Client: What surface of the target does the binder cover?

Consultant: A mostly helical face of a terpene synthase from Streptomyces boncukensis, where leucines and aromatic side chains lie among arginines. All structures and outcomes here are computational predictions, not assay results.

Client: The target sequence is: MSPDWRLRLLNNLRDYLSAYVTEAYYRRLNVVLPVENLLVHRRVCMAMEPSFDFIERVASGELADDARRALRPLADCTSDVLGAVNDVASYAREASHGDVHNLVMAFSREKGVTVTEAAQATVEFGNRRIRDLEFLTEQIHAHLPPDQRSMAEKFTENCRTWIRGYYEWALITHRFLVADH

The starting minibinder is: MSEEEKEVKDFIKNLKEEMEKNPEKFEKQLEKEAKPFLGKDLEKYKEKLKNPKVRESFIEFLEIAAEVSIEMGVSYEEFLKLIFPPILAILL

Predicted structure:
Amino acid sequence: MSPDWRLRLLNNLRDYLSAYVTEAYYRRLNVVLPVENLLVHRRVCMAMEPSFDFIERVASGELADDARRALRPLADCTSDVLGAVNDVASYAREASHGDVHNLVMAFSREKGVTVTEAAQATVEFGNRRIRDLEFLTEQIHAHLPPDQRSMAEKFTENCRTWIRGYYEWALITHRFLVADH
Amino acid sequence: MSEEEKEVKDFIKNLKEEMEKNPEKFEKQLEKEAKPFLGKDLEKYKEKLKNPKVRESFIEFLEIAAEVSIEMGVSYEEFLKLIFPPILAILL
């Protein structure tokens, strides 16, 4: 992989570790983020950016800067889905440890609803981001040069496989499968 | 501080040496350090790392993660969390 890729991974790992420190600071001061700010923070503190760098390494190949930029909204959909799955699966444990950076809690506060209703809203949010990912896949891939399109297809398929694998891992598959009926 | 840096450096050094000289010890050492963080995903991780290309990529990732961890002065446990996030294990 190129020196640019290595520098990108290094910087993304620094951001991940810095977000871990920032999250501890927010918890200590009881800072609660609005949903939109929490989504941005979750992408960093869940190691999403280093993971996307790794997809380029092992699956798609190193994307051109224009192609990587075009795929950003699709990568953000992937991050949002994984964050929603994680937060529904981990809500009770995170709340018991005083961790306030959870999408279920953020939706509960924003919408003024019960935790059960907020968990359902978090599931529905994840489902909307999956639909957005499918729409963006069609829109983005068609506008890429053929060599970059092939790489983007591999990148996107890895994102889909990752989402499916994480649902199965997180034991949230029961709820999503039932809810999709 | 210097104890934490030594642990990170020793882990990377030992893992690289075992990967080249003794694949069986490499897997045992990885399993020992990864099990508390990966749980039941550990077997998926081990299976993916049988591919030499994936192993080389993983070692490169570990070296960069070690550099960041030492620079920021994180604990050895925090370093292990950086390199064994459950979400990354599924990706491999």
């Amino acid at each position: 992989m190129s020196p640019d890729w290595r520098l990108r991974l290094l910087n993304n790992l620094r951001d991940y570790l810095s977000a871990y420190v920032t999250e501890a600071y927010y918890r200590r001061l009881n800072v609660v983020l609005p949903v939109e700010n929490l989504l941005v923070h979750r992408r960093v503190c869940m190691a999403m950016e280093p993971s996307f760098d790794f997809i380029e390494r092992v699956a798609s190949g190193e994307l051109a800067d224009d192609a990587r930029r075009a795929l950003r909204p699709l990568a953000d959909c992937t991050s949002d889905v994984l964050g929603a799955v994680n937060d529904v699966a981990s809500y009770a444990r995170e709340a018991s440890h005083g961790d306030v950076h959870n999408l279920v809690m953020a939706f509960s506060r924003e919408k003024g609803v019960t935790v059960t209703e907020a968990a359902q809203a978090t599931v529905e949010f994840g489902n909307r981001r999956i639909r957005d990912l499918e729409f963006l896949t069609e829109q983005i891939h068609a506008h890429l040069p053929p060599d970059q399109r092939s790489m983007a297809e591999k990148f996107t398929e890895n994102c889909r496989t990752w989402i499916r694998g994480y649902y199965e891992w997180a034991l949230i598959t029961h709820r999503f499968l039932v809810a999709d009926h | 501080m210097s104890e934490e840096e030594k642990e990170v450096k020793d882990f990377i050094k030992n893992l690289k040496e075992e990967m080249e000289k003794n694949p069986e010890k490499f897997e045992k050492q990885l399993e020992k350090e990864a099990k508390p963080f990966l749980g039941k995903d550990l077997e998926k991780y081990k299976e993916k790392l049988k591919n030499p290309k994936v192993r080389e990529s993983f070692i490169e990732f570990l070296e960069i993660a070690a550099e960041v961890s030492i620079e920021m002065g994180v604990s050895y446990e925090e370093f292990l969390k950086l390199i064994f996030p459950p979400i990354l294990a599924i990706l491999l």

In the first trial, is there any binding benefit from binder mutations D41→E, F58→Y and E71→Q?

Consultant: None; they are a predicted liability, leaving no reliable pose. Binder D41 and F58 only graze the target, whereas E71 forms a salt bridge with target R14. Neutral glutamine cannot keep that pairing, which may explain the loss.

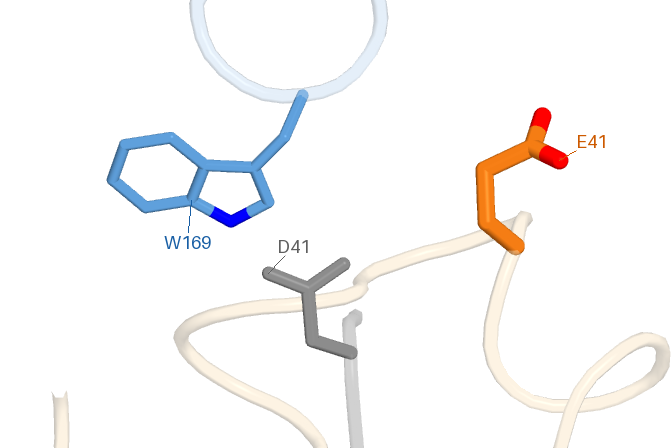
D41→E near target W169, overlaid on the earlier pose, with old side chains gray, new ones orange and target residues blue. Only one of the repeated predictions is pictured each time, with dashes for its possible hydrogen bonds; a bond that most other predictions lack is treated as absent in the text.

Client: Does the E60→K variant show enhanced affinity over the current lead, still the starting design?

Consultant: No, predicted affinity is diminished, and the pose becomes uncertain. Binder E60 pairs with target R6 and R57, so a positive lysine there is probably repelled.

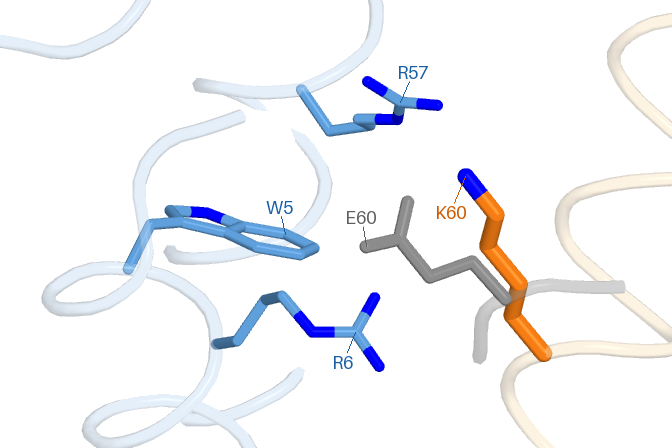
E60→K with target R6 and R57, overlaid on the earlier pose.

Client: Is this binder improved by M72→G, E78→D and I87→F?

Consultant: It appears not; predicted binding is about level, so the lead stays. Glycine gives up methionine's packing on target L17 and S18, while D78 gains a hydrogen bond to target Y20 and F87 reaches target F54. These changes may cancel.

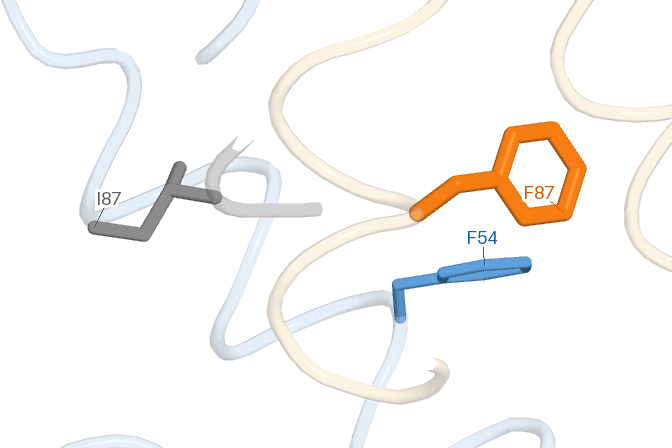
I87→F beside target F54, with the old binder overlaid on the new pose.

Client: Does it bind better with E78→W, L82→S and I87→A?

Consultant: No, worse in the model, with no dependable pose. Of these binder residues, only L82 has steady contacts, against target Y16 and L17. Small, polar serine would probably cover that greasy patch poorly.

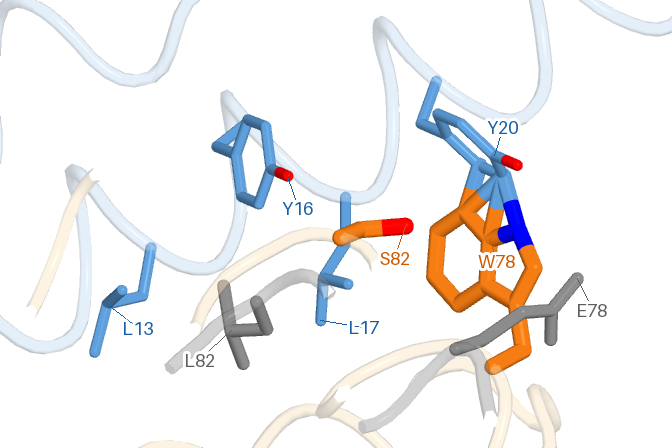
L82→S and E78→W near target Y16, L17 and Y20.

Client: With M72→L, L82→P and I87→N, does the binder become less sticky?

Consultant: Yes, it is predicted to be less sticky, and its placement is unclear. Binder M72 and L82 both rest on target L17 in the lead. Proline may disrupt the helix at 82, though the mutations cannot be judged separately.

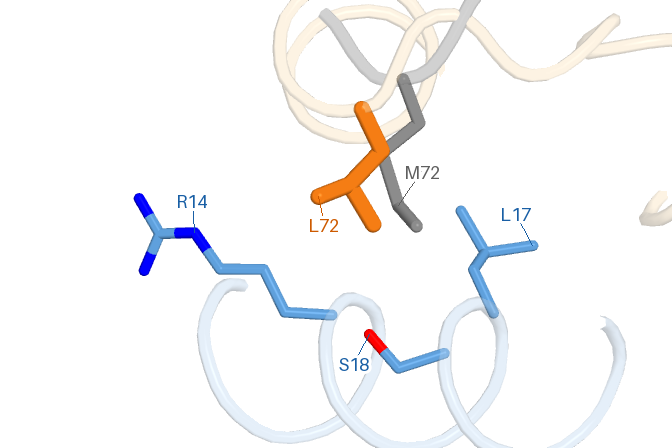
M72→L near target R14, L17 and S18.

Client: Any binding benefit from I90→V?

Consultant: Yes, a predicted benefit, making this the current lead. Isoleucine lies against target W162, whereas valine settles on target F54, I55 and V58, and binder P86 gains contact with target P50 and S51. The shorter side chain seems to seat the helix better.

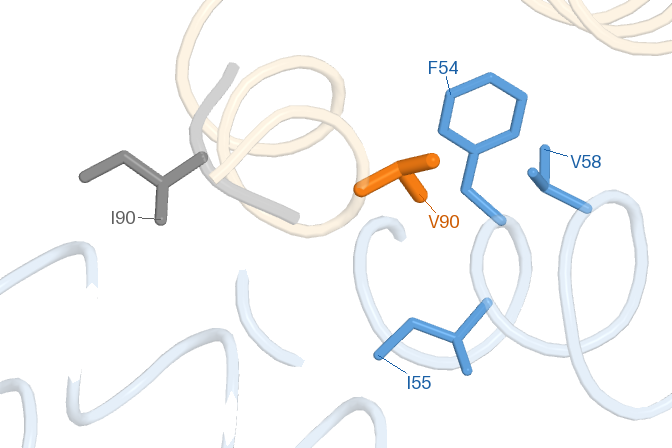
I90→V with target F54, I55 and V58, the old binder overlaid on the new pose.

Client: Does adding S57→G, I64→V and M72→F enhance affinity?

Consultant: Yes, predicted affinity is enhanced, and all three carry forward. Glycine loses serine's hydrogen bond to target R57. V64 keeps target R6, L9 and L10 and adds L13, while F72 retains target R14 and L17 but leaves S18. The pose shifts, and binder E67 replaces E60 as the salt-bridge partner of target R6. Smaller side chains may permit a snugger fit, but no mutation earns sole credit.

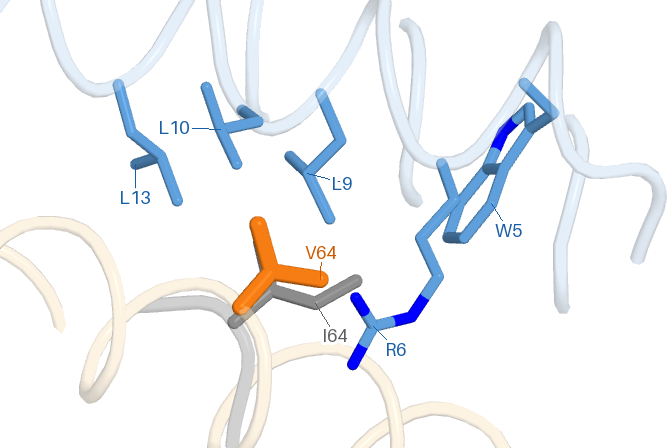
I64→V among target R6, L9, L10 and L13.

Client: Is the binder improved by V74→L, P86→I, I87→V and A89→P?

Consultant: It appears so in the prediction, and this becomes the lead. L74 presses on target L17, which valine only brushes, and I86 adds target Y16 to proline's contact with A47. V87 keeps target F54 but leaves S51, and P89 loses a backbone hydrogen bond to target W162. The added hydrophobic coverage plausibly outweighs the losses.

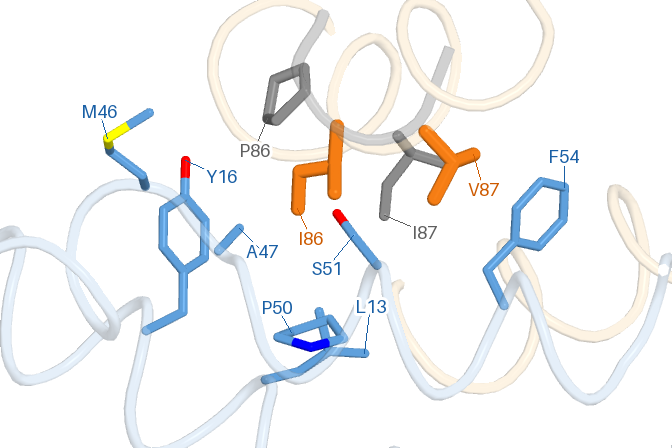
P86→I and I87→V near target Y16, A47 and F54.

Client: Does it bind better with E71→D, L74→Q and L82→P?

Consultant: No, modelled binding is worse. D71 still pairs with target R14, and Q74 still touches target L17, although with a polar side chain. P82 loses leucine's packing on target Y20 and its backbone hydrogen bond to target Y16, a likely contributor.

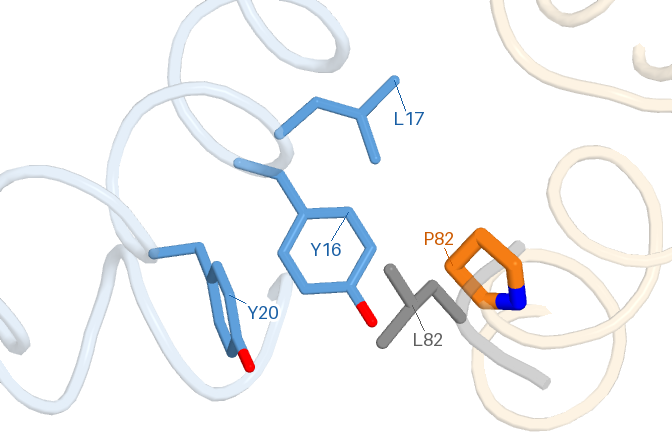
L82→P near target Y16, L17 and Y20.

Client: Do E3→K, P36→V, F61→M and V64→L make it less sticky?

Consultant: Yes, less sticky by prediction. Binder positions 3 and 36 lie off the interface. M61 keeps target L9 and F54 but loses P50, and L64 keeps target L9 and L10 but loses R6. The aromatic ring and compact valine may fit this surface more closely.

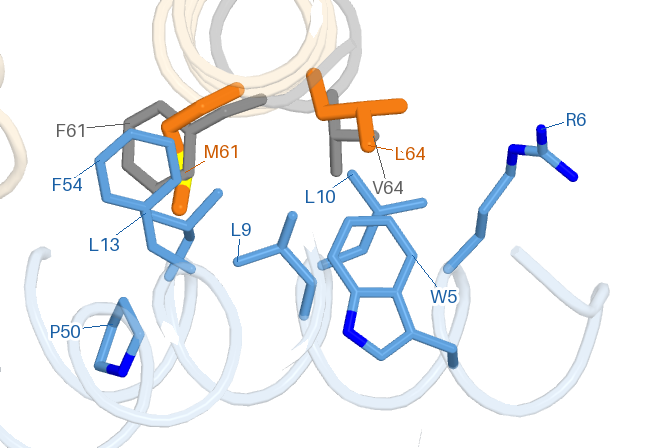
V64→L and F61→M near target L9, L10 and F54.

Client: Any binding benefit from I86→L?

Consultant: Neither benefit nor harm is predicted, so isoleucine stays. Both side chains rest on target Y16 and A47, suggesting that hydrophobic bulk matters more here than branching.

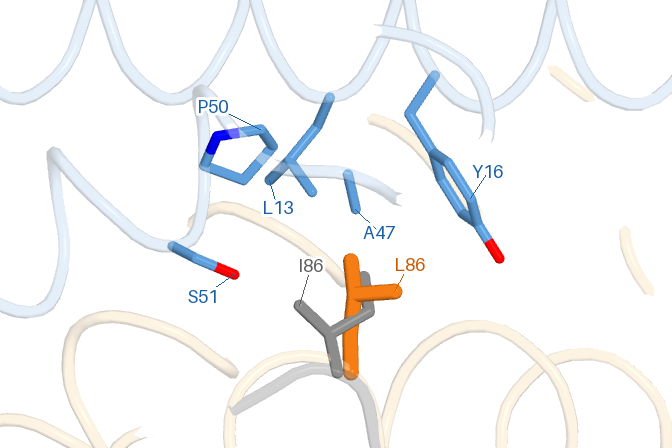
I86→L beside target Y16 and A47.

Client: Does the variant with V64→G, V68→L and S69→F show enhanced affinity?

Consultant: No, predicted affinity is greatly diminished. L68 preserves valine's contacts with target L10, L13, R14 and L17, and F69 makes no lasting contact where serine skims L17. G64 abandons the packing on target R6, L9 and L10, probably leaving a gap and loosening the helix.

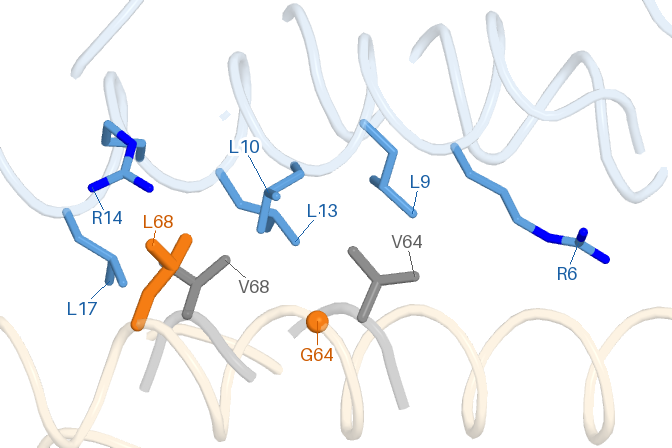
V68→L and V64→G along target L9, L10, L13 and L17.

Client: Is this binder improved by L49→F, P52→K and V54→I?

Consultant: It appears so; predicted binding rises, and all three are kept. Binder positions 49 and 52 stay off the target, and 54 still only grazes target V58, so their contacts do not explain it. Elsewhere, binder E60 reaches target M1, and binder V90 gains a backbone hydrogen bond to target N158.

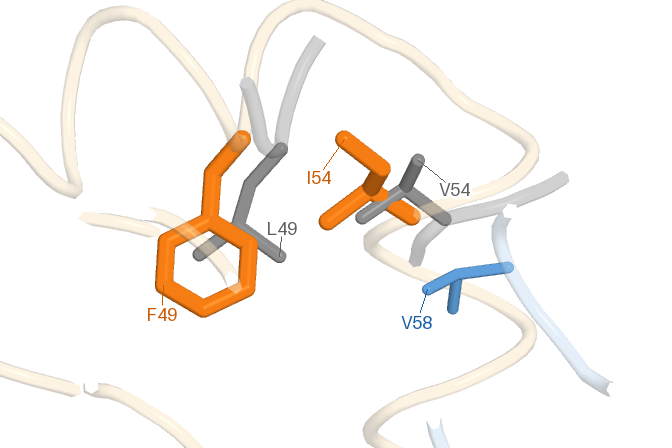
V54→I and L49→F, with target V58.

Client: Does it bind better with L91→Q?

Consultant: No, worse in the prediction. Glutamine leaves target F54 for T161, and the bonds from binder E60 to target R6 and binder V90 to target N158 disappear. The aromatic ring of F54 apparently prefers a nonpolar neighbor.

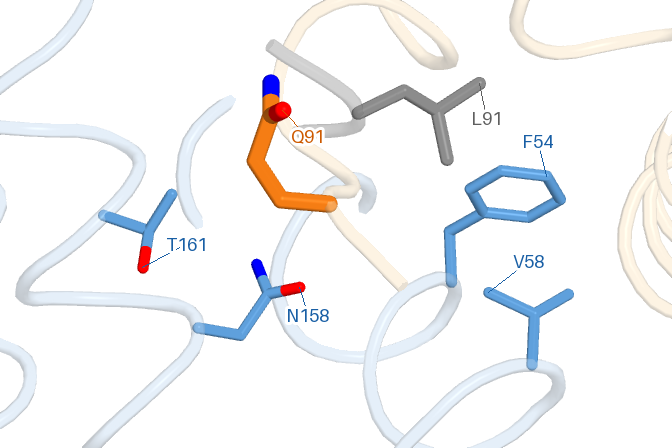
L91→Q near target F54 and T161.

Client: With F61→R, E63→K, V68→A and I86→K, does it become less sticky?

Consultant: Yes, far less in the model, with no credible pose. Binder F61 covers target L9, L13 and F54, and binder I86 covers target Y16 and A47, so charges there are probably costly to bury. Alanine also shrinks the cover over the target's leucines, and K63 puts positive charge near target R6.

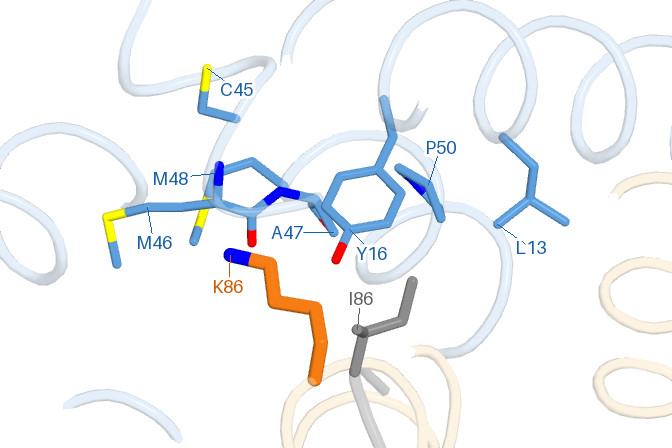
I86→K near target Y16 and A47, overlaid on the earlier pose.

Client: Any binding benefit from V90→W?

Consultant: None; it is a predicted liability. Tryptophan keeps target F54 and W162, reaches V58 and T161 and hydrogen-bonds to N158, but gives up S51 and I55. Binder L91 also leaves target F54. The bulky ring probably displaces its neighbors.

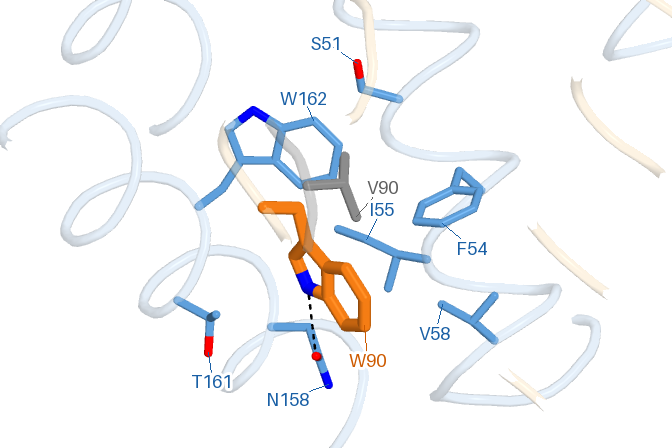
V90→W among target F54, I55, N158 and W162.

Client: Does K53→E enhance affinity over the current lead?

Consultant: No, predicted affinity is comparable, so lysine stays. Glutamate trades packing on target V58 for a salt bridge with target R57, while binder E60 loses its bridge to target R6. The exchange may simply balance.

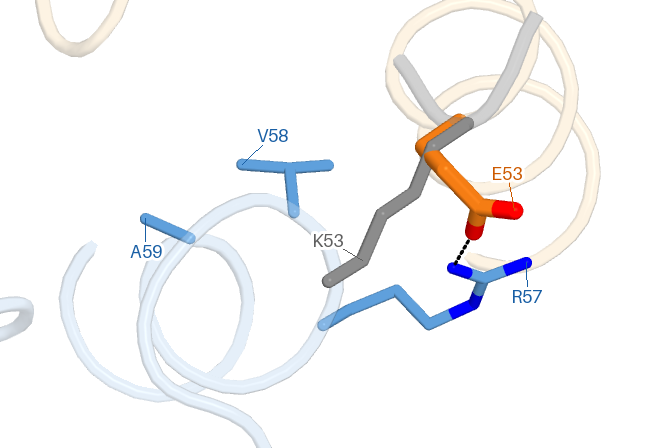
K53→E near target R57 and V58.

Client: Is the binder improved by A65→L, V87→Y and L91→P?

Consultant: It appears not; predicted binding worsens. L65 meets target L13 more fully than alanine does, but Y87 turns to target Y166 and P91 to target I55 and N158. Both leave target F54, which may be the main cost.

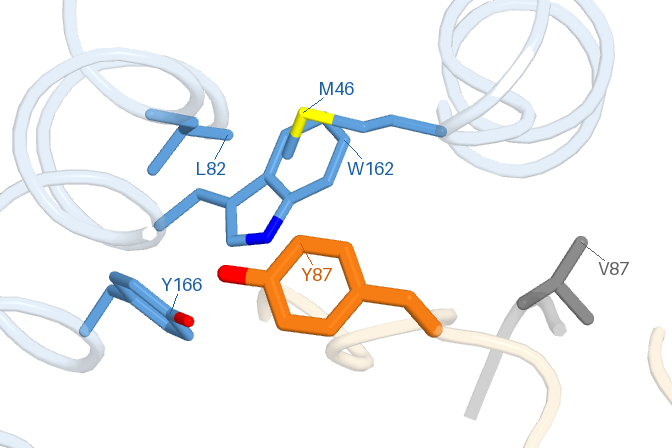
V87→Y near target W162 and Y166, with the old binder overlaid on the new pose.

Client: Which design is best overall?

Consultant: The lead carrying I90→V, S57→G, I64→V, M72→F, V74→L, P86→I, I87→V, A89→P, L49→F, P52→K and V54→I. It is predicted to bind far better than the start, with a confidently modelled interface.

Its sequence is: MSEEEKEVKDFIKNLKEEMEKNPEKFEKQLEKEAKPFLGKDLEKYKEKFKNKKIREGFIEFLEVAAEVSIEFGLSYEEFLKLIFPIVLPVLL

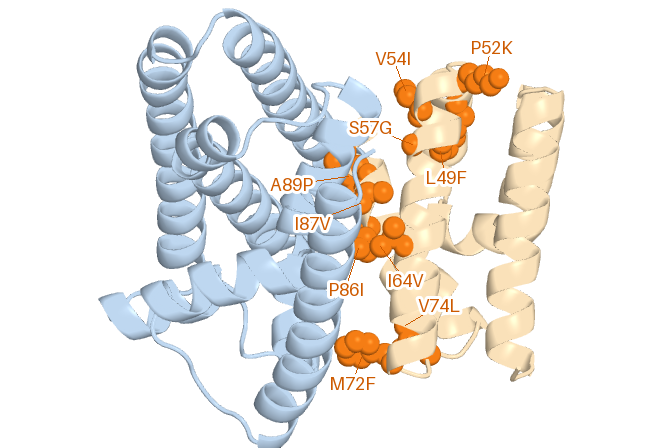
The final complex, with the target pale blue, the binder pale orange and mutated side chains as orange spheres.

Client: What does this target want from a binder?

Consultant: The predictions favor a hydrophobic center flanked by acids. Binder F61, V64, V68, F72 and L74 cover the target's strip of L9, L10, L13 and L17. Binder L82 and either isoleucine or leucine at 86 cover target Y20, Y16 and A47. Around target F54, the favored binder residues are nonpolar and modest in size: V87, V90 and L91. Binder E60, E67 and E71 pair with target R6, R57 and R14.

On single-mutation evidence, the predictions favor avoiding lysine at binder position 60, tryptophan at 90 and glutamine at 91. With less certainty, because the mutations come in groups, they also disfavor glycine at 64, serine or proline at 82, and positive charge at 61 or 86.